# Fitting a nanobody to a Cro/CI family regulator

A protein surface that mixes aromatic rings with positive charges asks two things of a binder: it must cover the rings closely, yet leave the charged groups in reach of water or a polar partner. The target here, a bacterial Cro/CI family transcriptional regulator, posed that problem on a largely helical site. Every structure and outcome below was computed, and none was measured.

Target sequence: MIKIQLNELLEKQGRTMYWLAKQSGVRYATIFNLCKQDASKLRLSTIDQICKALGCQPGDLLIYLPDDKQIAKPKSKIKSEKE

Starting nanobody: QVQLVESGGGPVEAGGSLRLSCAASGRTSDDYFYAWFRQAPGKEREFLSVLFWADGGTSIADSVKGRFTMSRDPAKITVYLQMNGLKPEDTAVYYCAAVRLPLDDDTERPSDYDDWGQGTQVTVSS

The two are predicted to dock like this:
Amino acid sequence: MIKIQLNELLEKQGRTMYWLAKQSGVRYATIFNLCKQDASKLRLSTIDQICKALGCQPGDLLIYLPDDKQIAKPKSKIKSEKE
Amino acid sequence: QVQLVESGGGPVEAGGSLRLSCAASGRTSDDYFYAWFRQAPGKEREFLSVLFWADGGTSIADSVKGRFTMSRDPAKITVYLQMNGLKPEDTAVYYCAAVRLPLDDDTERPSDYDDWGQGTQVTVSS
């Protein structure tokens, strides 16, 4: 499986999703969904924008995990009341 | 819909400080923006600051940068506006507002926000 390491990169640099949206020009919704692993696609132009803003390579952002049981990450969830 | 309740306003002398609070309840989630606006008599609502709840990232309007700071308490779903070095021209009703991920990423206009508090009065005497 492919894992998107955006949350980890932001944490390592001490940056917020809000900062990244402003710095990269990528929409907040896109950044939020990438950090939640809820994106099913990722444009090359979005990779370009993120890598420019973070000063990283695409390989820092995208990791191939041949065994998807390597680590089951708990989803970062914010409690929301059901409708 | 998110319910917002502001508190902490009141009279203050010039040069003084206040901390405003905005408690959020209802259908909250981590993909909400919270903002502070103010409205002086006869003026339009002025953007002051915005916070993205998921990680607490903030932005402050240039007009109050260095004097006002926005923050949050993650445990209470509460945002704050710390106001230092207050001036008579800061006299206004201060409003808290909320919106879930705006489509166009604009967060600085009153029309960008769906939910509003009733406001809290700040009066700065000379």

The site comprised target residues M17, Y18, K22, Y28, A29, F32 and K36 in helices, and T16 and R27 in loops. Below, target residues are labelled as such, and all others belong to the nanobody, whose binding loops are CDR1, CDR2 and CDR3. Numbering is sequential along each chain and follows no antibody scheme. Each design was made from, and compared with, the template, meaning the best design so far.

## 1. V50A/T58S/S59E/L101F

V50A/T58S/S59E/L101F scored above the starting nanobody and became the template. In CDR2, A50 kept valine's contact with target Y18, while position 58 still only grazed that ring. E59 added a hydrogen bond to target Y18 and a salt bridge with target K22. In CDR3, F101 covered target Y28, A29 and F32 as leucine had, but with a broader, aromatic face.

Elsewhere, D105 gained a salt bridge with target R27, T107 gained a hydrogen bond to target Y18, and L103 lost its backbone hydrogen bond to target R27. This comparison alone could not divide the credit among the mutations.

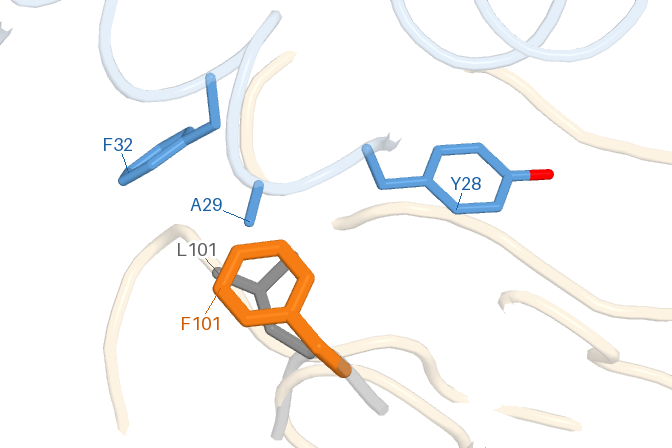
L101F beside target Y28, A29 and F32, with the old side chain gray, the new one orange and target residues blue. These views use one predicted model apiece and draw its polar contacts as dashes; the text goes by what most predictions agree on, which may be fewer bonds.

## 2. D30Y/G57P/S58D/D105T

D30Y/G57P/S58D/D105T scored far below the template. No reliable binding pose emerged, so new contacts could not be read. Threonine removed the charge that D105 had paired with target R27, and proline may have strained CDR2, but neither effect was isolated.

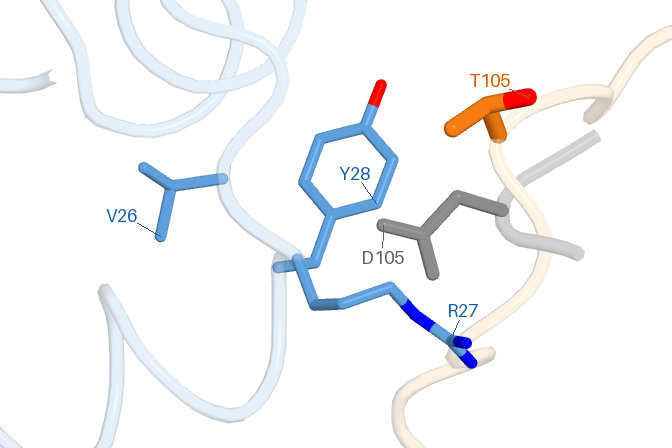
D105T laid onto the template's pose, with target V26, R27 and Y28.

## 3. A50M

A50M alone fell far below the template. Alanine's methyl group had rested against target Y18, whereas the methionine variant could not be placed with confidence. The space beside that ring probably could not accept a long side chain.

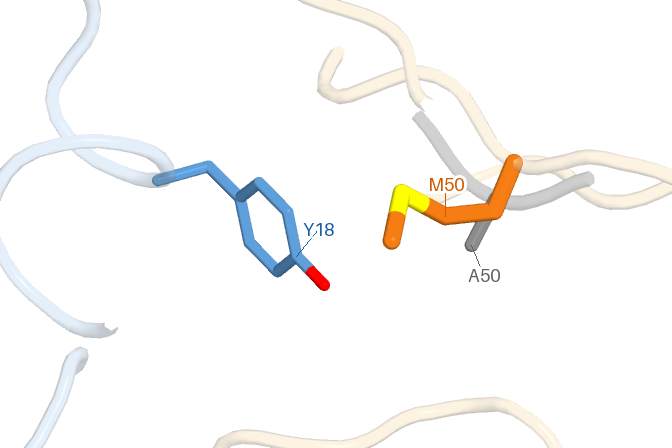
A50M beside target Y18.

## 4. D31T

With D31T, the nanobody scored below the template. This CDR1 residue lay against target F32 before and after, and F52 even gained contact with target Y18, so the contacts did not explain the drop. Aspartate may have helped shape the loop or complemented the site's positive charge.

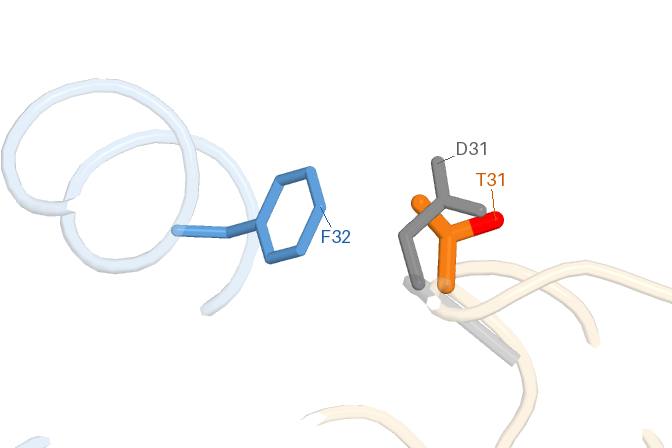
D31T beside target F32.

## 5. T107L

T107L came in below the template. Threonine had touched target Y28 and hydrogen-bonded to target Y18. Leucine touched both rings but had no hydroxyl for that bond, and A50 lost contact with target Y18. Extra nonpolar bulk seemed a poor trade for a small polar group.

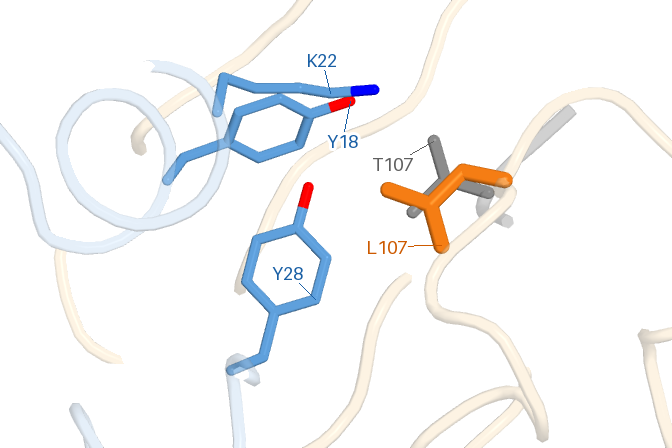
T107L among target Y18, K22 and Y28.

## 6. D104S

D104S scored below the template. This CDR3 position only skimmed the target in either form, but its neighbour D105 lost its salt bridge with target R27 and both its packing and hydrogen bond with target Y28. New contacts from F52 and P102 did not compensate. D104 may have worked indirectly, by positioning the loop.

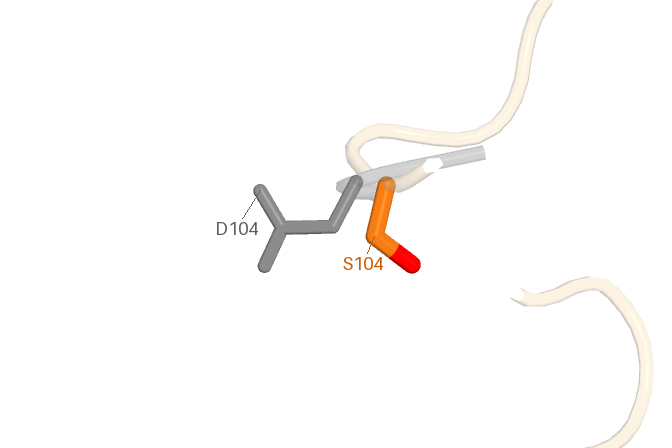
D104S, with no target residue close enough to be drawn.

## 7. F101T

F101T put the design far below the template. Phenylalanine had spanned target Y28, A29 and F32, and with threonine there was no dependable pose. A short, polar side chain was probably unable to cover this hydrophobic patch.

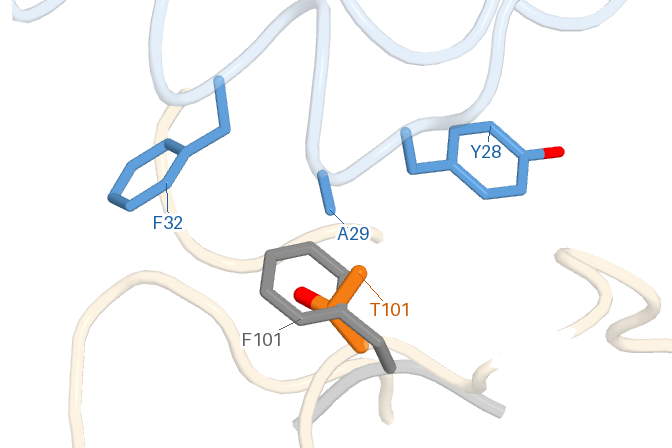
F101T with target Y28, A29 and F32.

## 8. A54G/S58R/E59S/D105N

The combination A54G/S58R/E59S/D105N scored below the template. G54 gave up alanine's contact with target F32, and R58 remained peripheral. S59 still hydrogen-bonded to target Y18, and N105 bonded to the backbone of target V26 and Y28, but the salt bridges with target K22 and R27 were gone. Neutral hydrogen bonds may have been weak substitutes for charge pairs, although the lost methyl group could also have mattered.

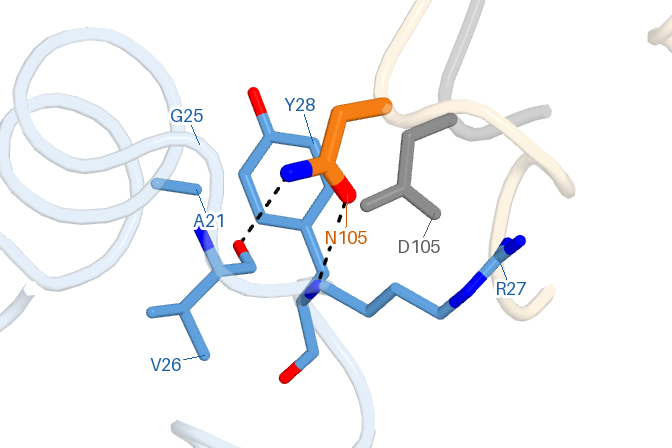
D105N with target A21, G25, V26, R27 and Y28.

## 9. D31M/A54M/S58W/T107V

D31M/A54M/S58W/T107V landed far below the template, without a trustworthy pose. D31 and A54 had both lain against target F32, where methionines might have been crowded, and valine lacked the hydroxyl that T107 had offered target Y18. Any of the mutations could have contributed.

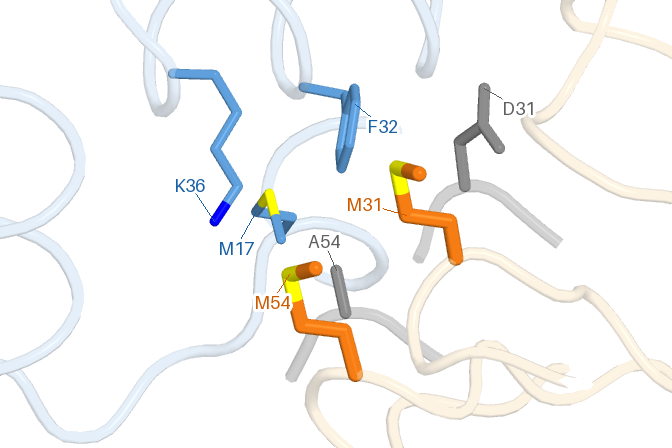
A54M and D31M near target M17, F32 and K36.

## 10. D31Y/F33W/D55K/D105Y

D31Y/F33W/D55K/D105Y also scored far below the template, and its placement was uncertain. F33 had touched target Y18 and Y28, while D55 and D105 had hydrogen-bonded to the backbone of target M17 and Y28, respectively. Adding bulk while stripping negative charge plausibly spoiled both shape and electrostatics at this basic site.

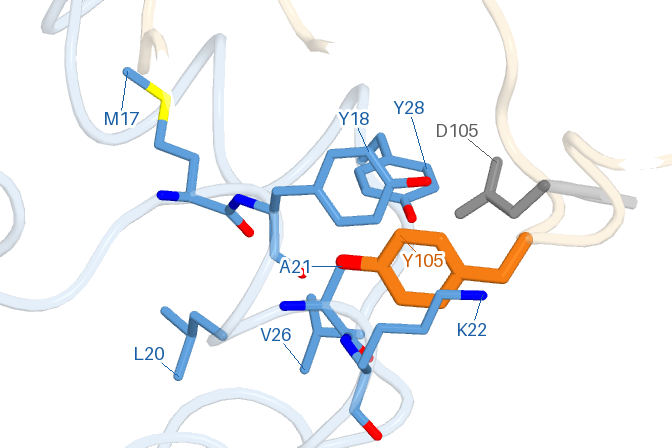
D105Y laid onto the template's pose, with target residues including Y18, K22 and Y28.

## 11. E59W

E59W dropped the score far below the template's. Glutamate had engaged target Y18 and K22, whereas tryptophan yielded no convincing pose. Its large, neutral ring could not form the salt bridge and may not have fitted.

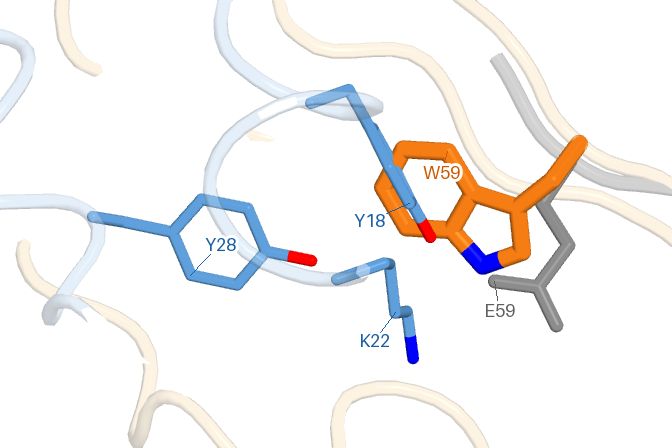
E59W laid onto the template's pose, with target Y18, K22 and Y28.

## 12. D105E

D105E scored above the template and was carried forward. Longer by one methylene group, glutamate kept the packing against target R27 and Y28, the salt bridge with the former and the hydrogen bond to the latter's backbone. Around it, E108 gained a salt bridge with target K22, P102 met target Y28 and F52 met target Y18, although E59 lost its hydrogen bond. The extra reach may have let CDR3 settle more favorably while preserving its charge pair.

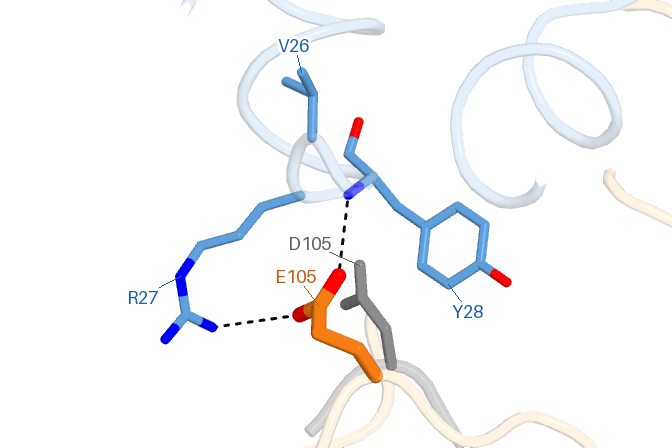
D105E with target V26, R27 and Y28.

## 13. L103K

L103K lifted the score above the template's, making this design the new template. Leucine had only brushed target R27, and lysine made no persistent target contact, so the contacts offered no explanation. A charged residue may simply have suited an exposed CDR3 position.

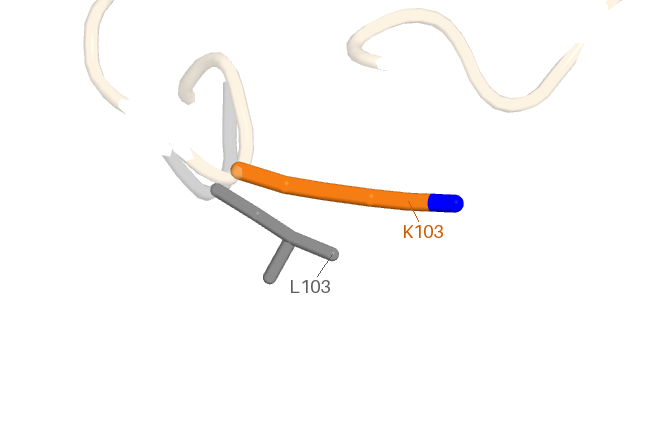
L103K, with no target residue close enough to be drawn.

## 14. E105S

E105S scored far below the template. Serine made only a hydrogen bond from its own backbone to target Y28, losing the packing and the salt bridge with target R27. This single mutation suggested that charge, reach or both mattered here.

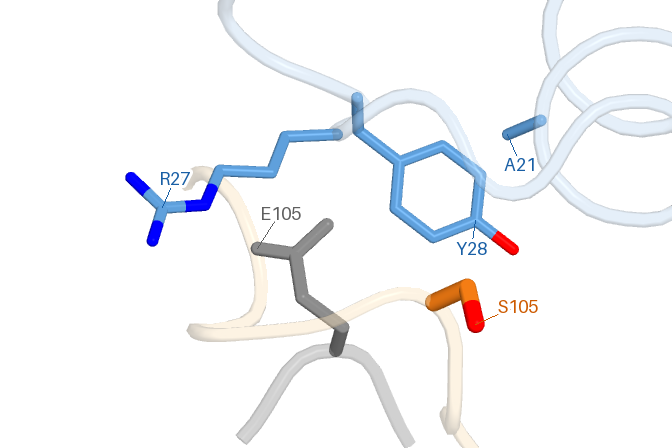
E105S with target A21, R27 and Y28.

## 15. D31L

D31L ended far below the template. Leucine still touched target F32, but over in CDR3, E105 lost its packing against target R27 and Y28 and now bonded to the latter through its own backbone. As with D31T, touching the ring was not enough, which suggested that aspartate helped orient the wider interface.

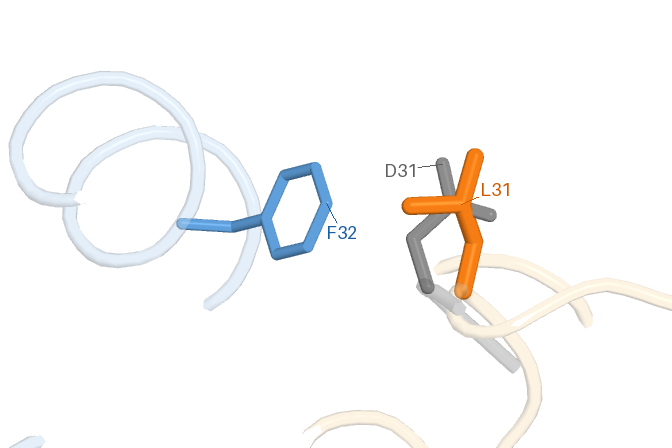
D31L beside target F32.

## 16. E59S/F101L/E105D/T107P

Together, E59S/F101L/E105D/T107P scored below the template. S59 and P107 made no hydrogen bonds to target Y18, and positions 59 and 105 lost their salt bridges. L101 reached target A29 but neither flanking ring, and P102 lost contact with target Y28. Polar and nonpolar contacts thinned at once, so no single mutation could be blamed.

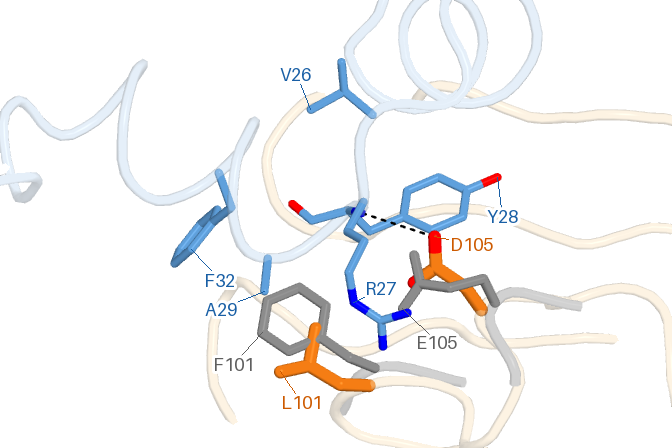
E105D and F101L with target V26, R27, Y28, A29 and F32.

## 17. A50V

Restoring the starting residue with A50V scored far below the template. The nanobody shifted on the target, position 50 lost its contact with target Y18, and E108 lost its salt bridge with target K22. Valine had touched that tyrosine in the starting design, but the remodelled interface apparently had too little room for a branched side chain.

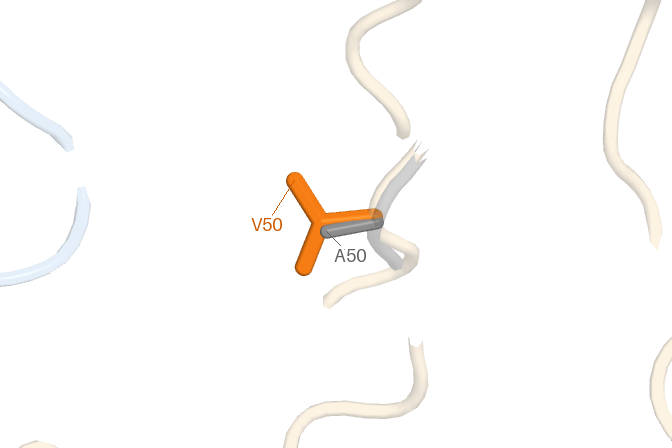
A50V, with the old binder laid onto the new pose and no target residue close enough to be drawn.

## 18. D30V

With D30V, the score fell far below the template's. Valine kept the contact with target F32, yet E105 lost its hold on target Y28 and T107 its packing against target Y18. D30 had formed a salt bridge with target K36 in the starting design, though not in this template, so a longer-range benefit from its charge was one possible explanation.

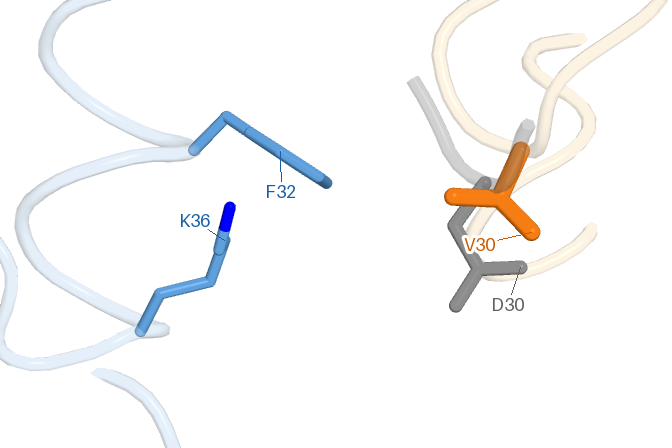
D30V with target F32 and K36.

## The resulting nanobody

Design 13 was the best overall. It carried V50A/T58S/S59E/L101F/L103K/D105E and scored far above the starting nanobody. Its interface was predicted with confidence and again included the hydrogen bond from E59 to target Y18.

Final sequence: QVQLVESGGGPVEAGGSLRLSCAASGRTSDDYFYAWFRQAPGKEREFLSALFWADGGSEIADSVKGRFTMSRDPAKITVYLQMNGLKPEDTAVYYCAAVRFPKDEDTERPSDYDDWGQGTQVTVSS

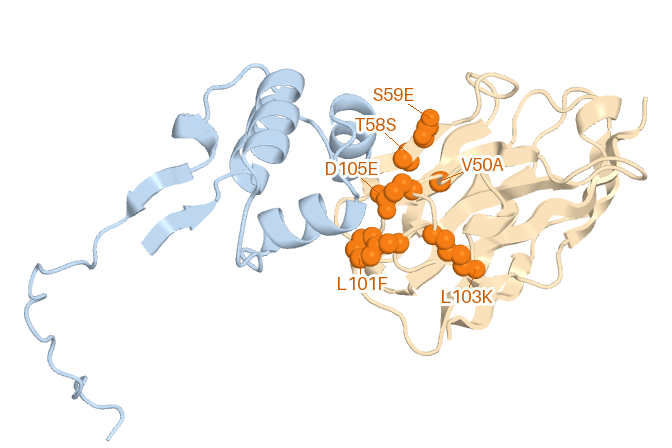
The whole final complex, with the target pale blue, the binder pale orange and side chains that differ from the start as orange spheres.

## What this target wanted from a binder

The predictions favored close cover of the target's aromatic rings. F101 spanned target Y28, A29 and F32, supported by F33 against target Y18 and Y28 and by F52 against target M17 and F32. Beside target Y18, they favored a small alanine at position 50 and a hydrogen-bonding threonine at 107.

Around this core they favored acidic residues: E59 and E108 for target K22, and E105 for target R27. D55 bonded to the backbone of target M17, although it was never changed alone. Aspartate was also preferred at 30, 31 and 104, and lysine at 103, for reasons their direct contacts did not reveal.

The changes to avoid, by these predictions, were added bulk at 50 or 59, a small polar residue at 101, leucine in place of T107, and neutral replacements for the acidic residues tested, even those that scarcely reached the target.